Biochemist: A tryptophan stands out at this site, on a helix alongside strands rich in phenylalanine. The target is a pyridoxamine 5'-phosphate oxidase family protein from Hyphomicrobiales.

Target sequence: MNIREMTREECTAMLKSARLGRLGCVRDNRPYVVPIHFAFGDNFIFSFSLLGKKVEWMRVNPRVCLQVDDVGNVHGWKSVVVDGVFEDLPNAPALNPAAPAIDQQGAVSDHEREFAWSLLQKHANWWEPGSLNLGGTPVPAGSHLFYQIKIETISGRQAFR

Starting binder, a 63-residue minibinder: MSEKEKLVEEIIEYLEELKDRFKELAKKTGSKRFKRLYKAAKVLLEDVKSMPNPEEVLAYLIY

The two are predicted to dock like this:
């Protein structure tokens, strides 16, 4: 069996086609690993989750890893590991209608910032059960969160038979 | 409809709203960020819809 390092292009191709991975979180020197559904794009991992232990832990320590593999055939396996940083949705400076604030970074358009703020309202429980209100009607009870992981490193290995 | 099926339907509605808003903002602004968010929401939504039962959907969301 031959084992080699995968190129960045091979790793990103695998991430683009994969839907399931294992998210690793850490709190108080204790690892916690659970399955997640995700989408890869533009150096980010995106996912949707209900509120639970992984979200609680990522909010305390946002440094995470994601492992994705293809291990189901006699011809070998592939495994990709991503190290990254958890972020709720993109943090927009206060676009609260009652609080005029100017974002001087200029990296994000006003429309993009306004929309991100409408989803992320810091003073409302956007990231907690039943708090998201996109259509003017509160979402019923249940924990849900759309989040991203900003990728810091990608590495992968492949084994051949 | 069970409580788990109701929750999955709520998740689908939420993801559909996100997808549509991101698409609208991407078109209006030309923003790469909103295009990226739209594509991600679309993939996640189709993935949730393709799962055969609510227990499978929720197993990935509730840990």
């Amino acid at each position: 069996m031959n084992i080699r390092e995968m190129t960045r292009e091979e790793c990103t191709a695998m991430l683009k086609s994969a839907r399931l991975g294992r998210l690793g979180c850490v709190r108080d020197n204790r690892p916690y690993v659970v399955p997640i559904h995700f989408a890869f794009g533009d150096n980010f991992i995106f996912s949707f989750s209900l509120l639970g232990k992984k979200v609680e832990w990522m909010r305390v320590n946002p440094r995470v890893c994601l492992q994705v593999d293809d291990v189901g055939n006699v011809h070998g396996w592939k495994s990709v590991v991503v190290d990254g940083v958890f972020e709720d949705l993109p943090n927009a400076p206060a676009l609260n209608p009652a609080a005029p604030a100017i974002d001087q970074q200029g990296a994000v358009s006003d429309h993009e910032r306004e929309f991100a703020w409408s989803l992320l309202q810091k003073h409302a429980n956007w990231w907690e059960p039943g708090s998201l209100n996109l259509g003017g009607t509160p979402v019923p009870a249940g924990s849900h969160l759309f989040y991203q992981i900003k990728i810091e490193t990608i590495s992968g290995r492949q084994a051949f038979r | 409809m069970s409580e788990k099926e109701k929750l999955v339907e709520e998740i689908i509605e939420y993801l559909e709203e996100l997808k549509d808003r991101f698409k609208e903002l991407a078109k209006k602004t030309g923003s790469k960020r909103f295009k990226r968010l739209y594509k991600a929401a679309k993939v996640l939504l189709e993935d949730v819809k393709s799962m055969p039962n609510p227990e499978e959907v929720l197993a990935y969301l509730i840990y």

Structural biologist: The structures and outcomes here are computed, so they are plausible but unverified by measurement. Each mutant edits the binder and is compared with the incumbent, the best design so far. The starting design has no reliable placement on the target.

Biochemist: Does Arg33Lys + Tyr63Gln make it a weaker binder?

Structural biologist: No, predicted binding is about unchanged. Lys33 grazes target Asn91, while Gln63 rests on target Val34 and makes a backbone hydrogen bond with target Lys54. These contacts bring no clear gain, so the starting design stays.

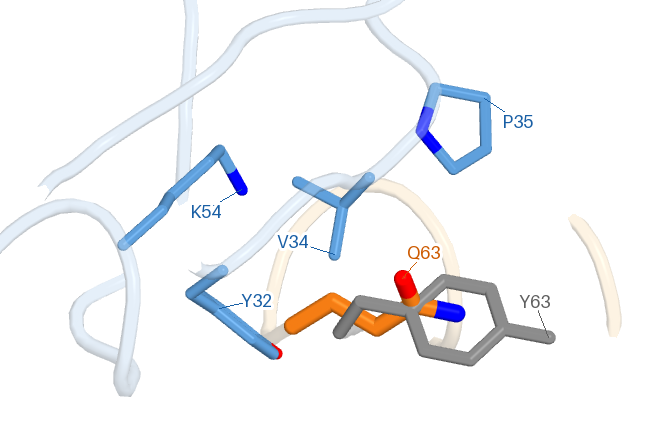
Tyr63Gln near target Val34 and Lys54, with the old side chain gray, the new one orange and target residues blue. Here and below, any dashes link polar atoms that lie close in one sampled model; some don't hold up in repeat predictions, and the text doesn't count them.

Biochemist: With Phe34Leu + Tyr60His, does the binder become less sticky?

Structural biologist: No, about equally sticky in the model. Both aromatics shrink, and the binder remains unsettled, leaving no contacts to interpret.

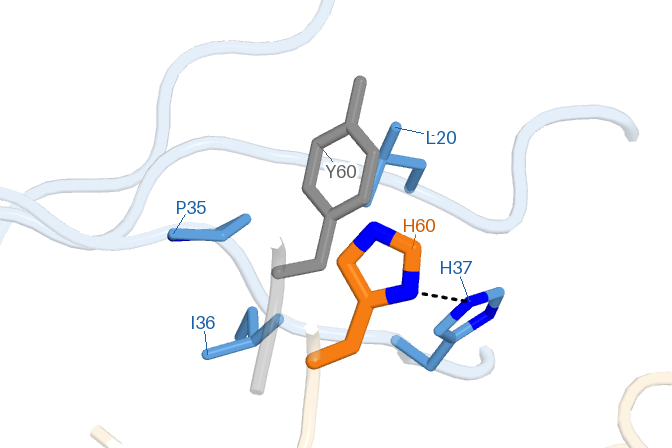
Tyr60His with target Pro35 and His37.

Biochemist: Tell me if Ala41Val compromises binding.

Structural biologist: No, the prediction hardly moves. Extra bulk on the second helix yields no dependable pose.

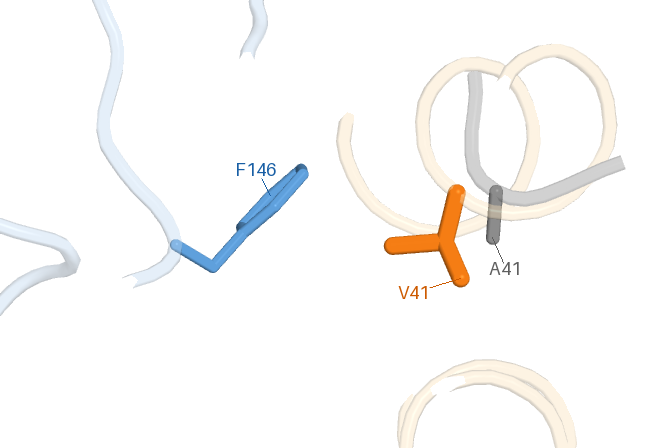
Ala41Val with target Phe146.

Biochemist: Does Leu25Phe + Leu61Phe cost us anything?

Structural biologist: No real cost is predicted. Aromatic rings on the first and third helices leave the placement uncertain.

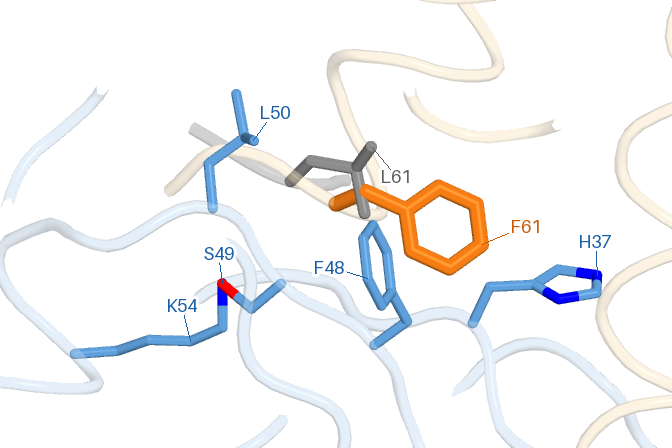
Leu61Phe with target Phe48, Leu50 and Lys54.

Biochemist: Does Phe34Leu + Leu44Ala + Leu58Asn + Leu61Gly improve binding?

Structural biologist: No, it worsens predicted binding. All four remove hydrophobic bulk, which might hurt fold or interface, but neither design has a trustworthy pose to check.

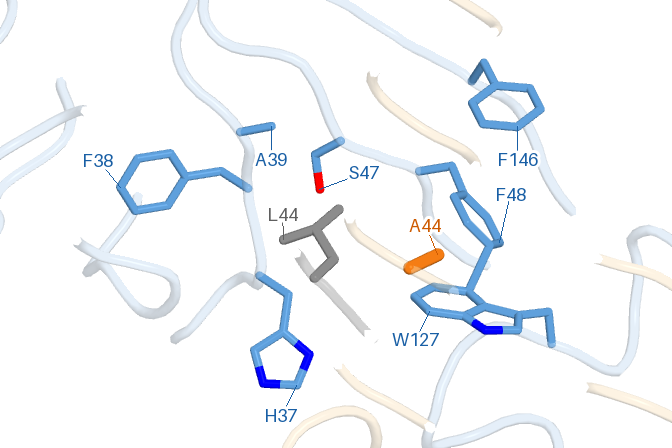
Leu44Ala with target His37, Phe48 and Phe146.

Biochemist: Does Ile11Thr make it a weaker binder?

Structural biologist: No, a far stronger one is predicted, and it becomes the incumbent. The binder now settles, with Thr11 on its first helix lying against target Phe48 and His144 and hydrogen-bonding to the histidine. Threonine keeps isoleucine's branching but adds a hydroxyl, which probably suits this partly polar spot.

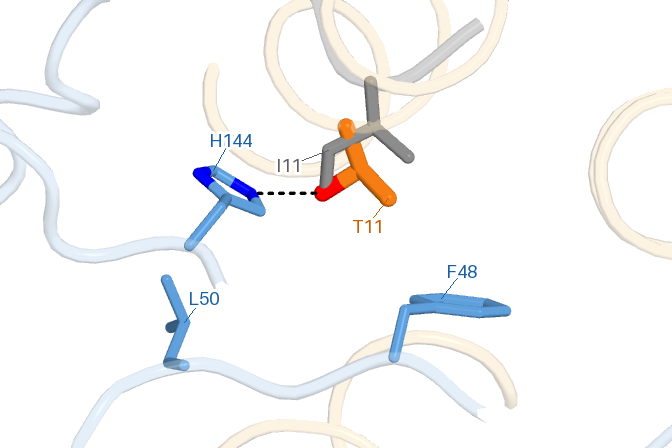
Ile11Thr with target Phe48, Leu50 and His144.

Biochemist: Is the Tyr14Asn + Leu61Val mutant less sticky?

Structural biologist: Yes, much less, in the model. Tyr14 lies against target Trp126, His144 and Leu145 and bonds to the Phe146 backbone; Asn14 offers only a hydrogen bond to His144. Val61 retains leucine's contacts, but the pose shifts and binder residues 60 and 63 lose their bonds to target Lys54. I suspect the missing ring, though neither edit is isolated.

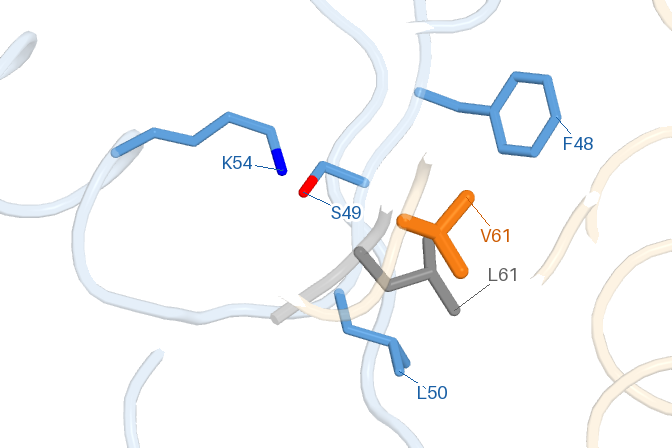
Leu61Val with target Phe48, Ser49 and Leu50.

Biochemist: Tell me if Leu7Ala + Phe34Ile + Ala41Asn + Asp47Glu compromises binding.

Structural biologist: Yes, predicted binding suffers badly. Ala7 loses leucine's contact with target Leu50. Glu47 preserves the salt bridge to target Arg19 but loses His37. Asn41 puts a polar group against target Phe146, and position 34 has no stable contact either way. The blame could be shared.

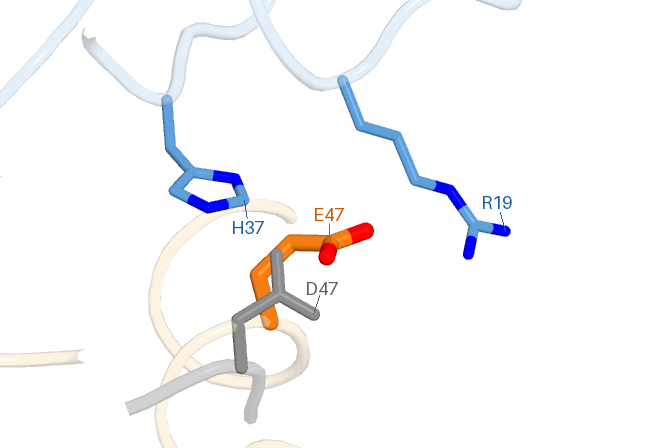
Asp47Glu with target Arg19 and His37.

Biochemist: Does Tyr14Thr + Leu15Trp + Glu17Tyr + Arg36Ser cost us anything?

Structural biologist: Yes, a large loss is predicted. The pose moves, positions 14 and 15 both lose target Phe146, and Ser36 trades arginine's salt bridge to target Asp42 for a hydrogen bond, leaving Phe44 and Phe46. New contacts, including Tyr17 on target His123, apparently cannot compensate.

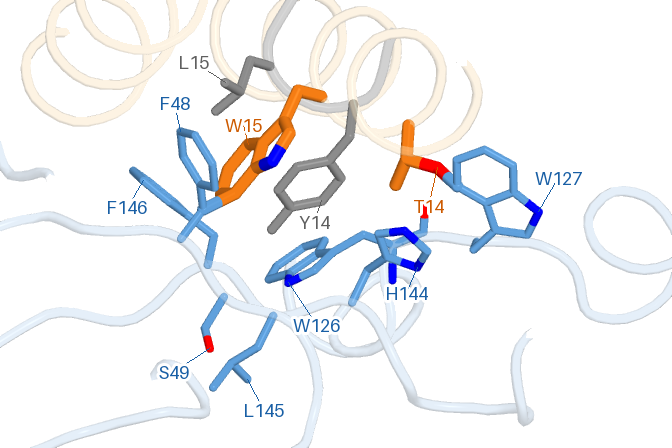
Tyr14Thr + Leu15Trp with target Phe48, His144 and Phe146.

Biochemist: Does Leu15Ile + Arg33Leu + Asp47Leu + Leu61Glu improve binding?

Structural biologist: No, the prediction is far worse, with no reliable pose. Leucine cannot replace Asp47's salt bridge, and Glu61 brings charge where leucine meets target Phe48 and Leu50. Either might contribute.

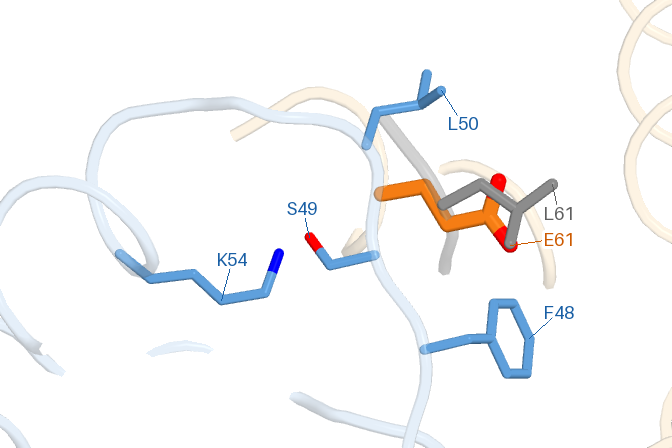
Leu61Glu with target Phe48, Leu50 and Lys54.

Biochemist: Does Leu7Ile + Asp47Ser make it a weaker binder?

Structural biologist: Yes, weaker as modelled. Ser47 still hydrogen-bonds to target His37 but loses Arg19, while Ile7 only brushes target Leu50 and the pose shifts. A hydroxyl may be an incomplete substitute for the charge.

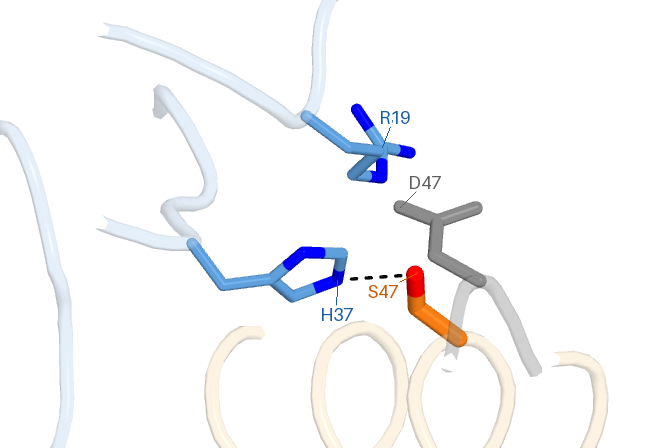
Asp47Ser with target Arg19 and His37.

Biochemist: With Leu44Lys + Met51Val, is the binder less sticky?

Structural biologist: Yes, far less by prediction, and its placement becomes uncertain. Leu44 nestles among target His37, Ala39, Phe46, Phe48 and Phe146, probably a poor home for a charge. Met51 also touches His37, so its replacement may matter too.

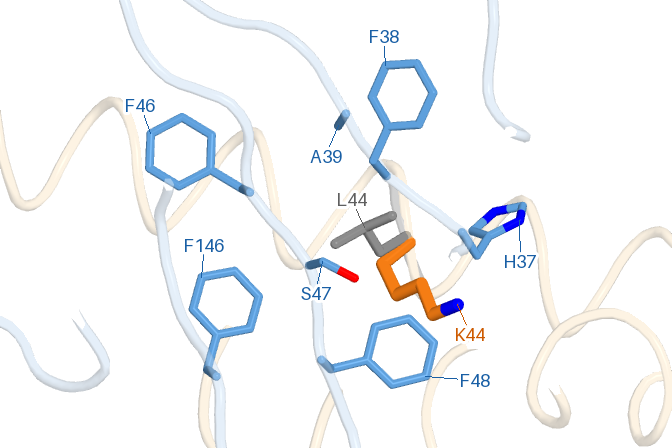
Leu44Lys, laid onto the earlier pose, with target His37, Phe46, Phe48 and Phe146.

Biochemist: Tell me if Ile62Asp + Tyr63Gln compromises binding.

Structural biologist: It doesn't; it strengthens predicted binding, and both edits join the incumbent. In the binder's tail, Asp62 rests on target Leu50, which isoleucine only grazes. Gln63 keeps target Val34, gives up Pro35 and adds a backbone-to-backbone hydrogen bond with Lys54. Binder Leu61 gains a bond to Lys54 too. The tail may simply lie better, but I can't credit either edit alone.

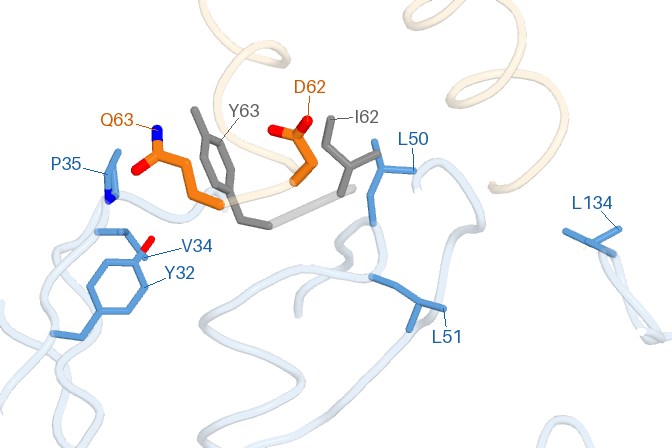
Ile62Asp + Tyr63Gln with target Val34, Pro35 and Leu50.

Biochemist: Does Asp47Ile cost us anything?

Structural biologist: Yes, a great deal of predicted binding. Isoleucine still touches target Arg19 and His37 but forms neither the salt bridge nor the hydrogen bond. This lone edit suggests that filling the space is insufficient. Since the glutamate mutant also suffers, aspartate's length may matter along with its charge.

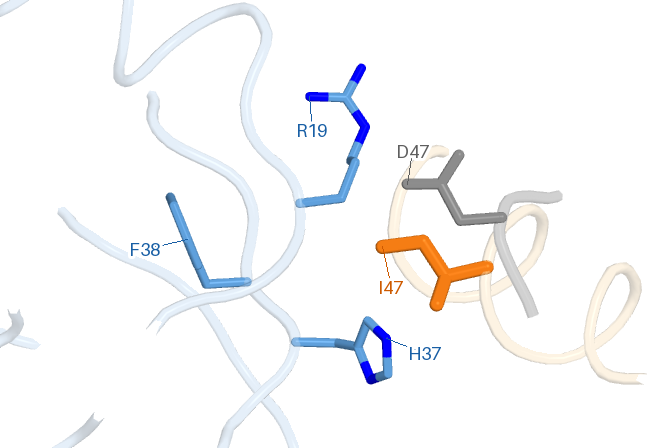
Asp47Ile with target Arg19 and His37.

Biochemist: Does Tyr14Asp + Glu24Leu + Ala40Lys + Asp62Asn improve binding?

Structural biologist: No, it is predicted to be much worse, without a dependable pose. Charges replace Tyr14, beside target Leu145, and Ala40, against target Phe46. Burying them could be costly, though the edits can't be separated.

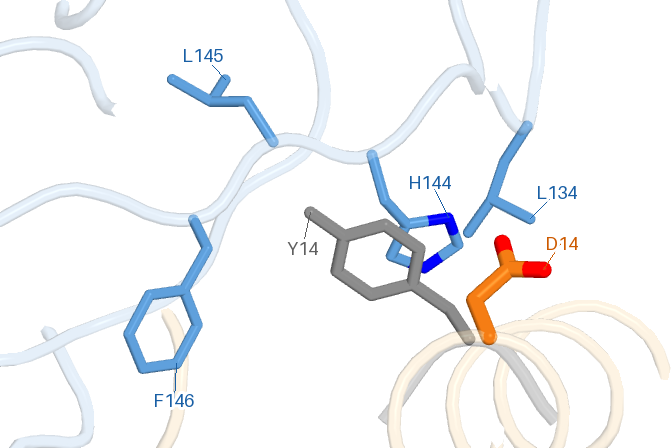
Tyr14Asp, laid onto the earlier pose, with target His144, Leu145 and Phe146.

Biochemist: Does Ser31Ala + Leu61His make it a weaker binder?

Structural biologist: Yes, the model makes it weaker. Leu61 sits on target Phe48 and Leu50, with backbone bonds involving Ser49, Leu50 and Lys54; His61 holds none steadily. Position 31 has no lasting contact in either design, making histidine the likelier cause.

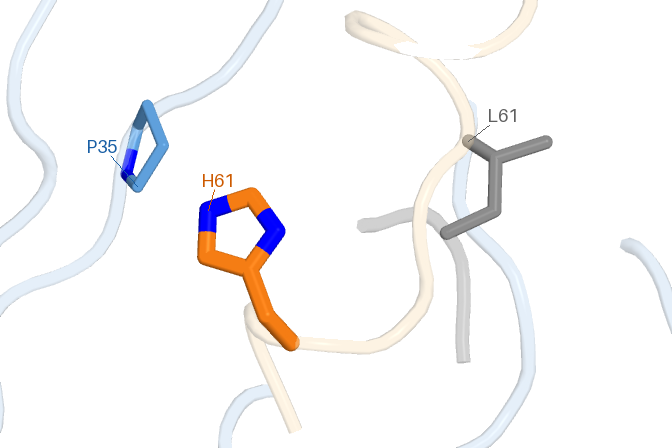
Leu61His with target Pro35, the old binder laid onto the new pose.

Biochemist: Is the Phe22Met + Glu24Asn + Lys28Pro + Tyr60Pro mutant less sticky?

Structural biologist: No, about equally sticky in the prediction, so the incumbent stays. Met22 loses target Phe146 and Asn24 a faint touch on His123, while Pro28 gains target Phe115 and Pro60 keeps Pro35. Other contacts drop away too, so the even result is not fully explained.

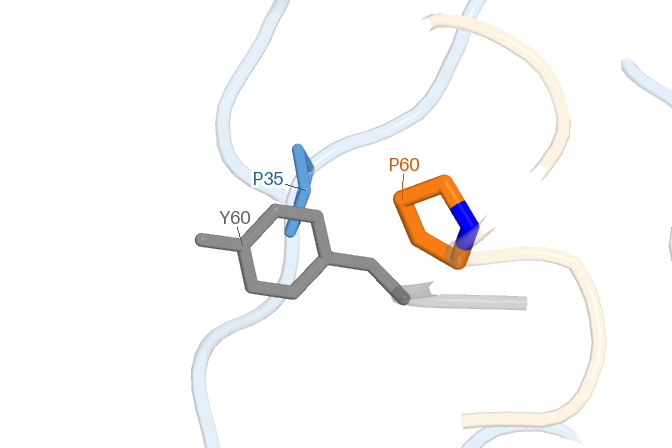
Tyr60Pro with target Pro35.

Biochemist: Tell me if Tyr14Phe + Arg21Gly + Leu37Ala + Ser50Glu compromises binding.

Structural biologist: It doesn't; predicted binding improves, and all four enter the incumbent. Phe14 gives up the hydrogen bond to target Phe146 and packs against it instead, keeping His144 and Leu145. Gly21 loses target His123, Ala37 retains only Phe146, and Glu50 makes no steady contact. The pose shifts, bringing binder Leu18 and Phe22 onto target Trp126. Smaller side chains may permit that fit, but the credit is collective.

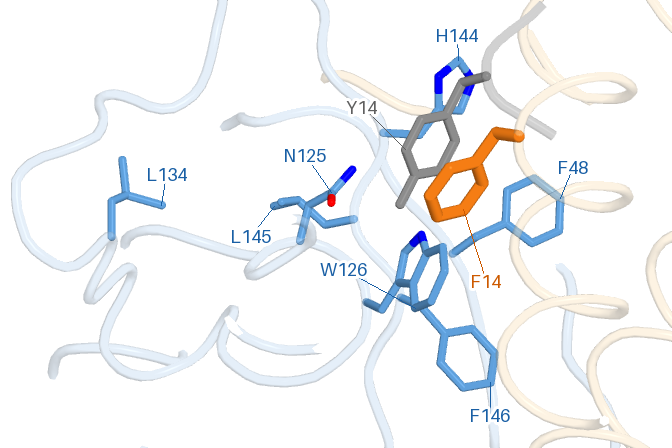
Tyr14Phe with target Trp126, His144, Leu145 and Phe146.

Biochemist: Does Leu61Met cost us anything?

Structural biologist: Yes, predicted binding falls. Methionine keeps the backbone bonds and adds packing on target Ser49 and His144, so the contacts don't explain it. Its greater flexibility might carry a price.

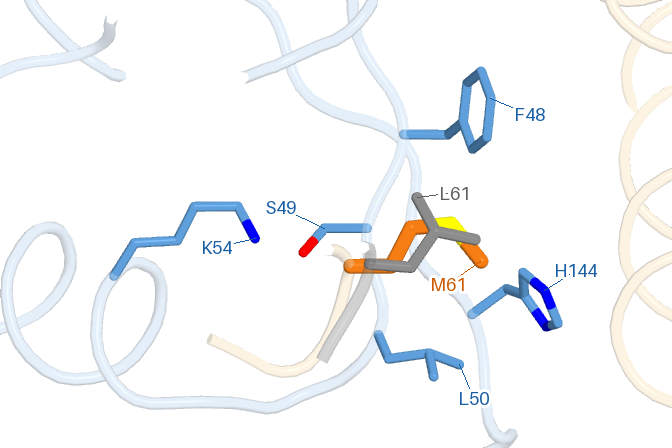
Leu61Met with target Phe48, Ser49, Leu50 and His144.

Biochemist: Which design is best overall?

Structural biologist: The one carrying Ile11Thr + Tyr14Phe + Arg21Gly + Leu37Ala + Ser50Glu + Ile62Asp + Tyr63Gln. It has a confidently modelled interface and is predicted to bind far better than the start.

Final sequence: MSEKEKLVEETIEFLEELKDGFKELAKKTGSKRFKRAYKAAKVLLEDVKEMPNPEEVLAYLDQ

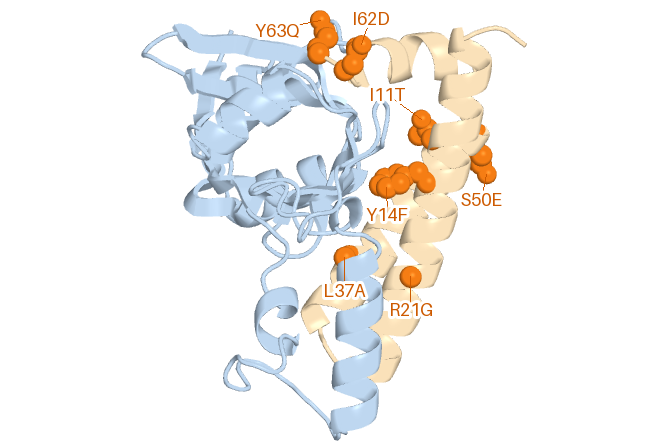
The final complex, with the target pale blue, the binder pale orange and side chains that differ from the start as orange spheres.

Biochemist: So what does this target want from a binder?

Structural biologist: The predictions favor hydrophobic packing with precisely placed polar partners. Single edits give the clearest evidence: threonine at binder position 11 for target His144 and Phe48, aspartate at 47 for target Arg19 and His37, and leucine over methionine at 61 for target Phe48 and Leu50.

Grouped edits and modelled contacts suggest an aromatic ring at binder position 14, Leu18 and Phe22 against target Trp126 and Phe146, Leu44 on the target's strands, Arg36 paired with target Asp42, and a tail whose backbone bonds to target Lys54. The predictions argue against small polar residues at 14, charges at 14, 40, 44 or 61, and giving up the aspartate at 47.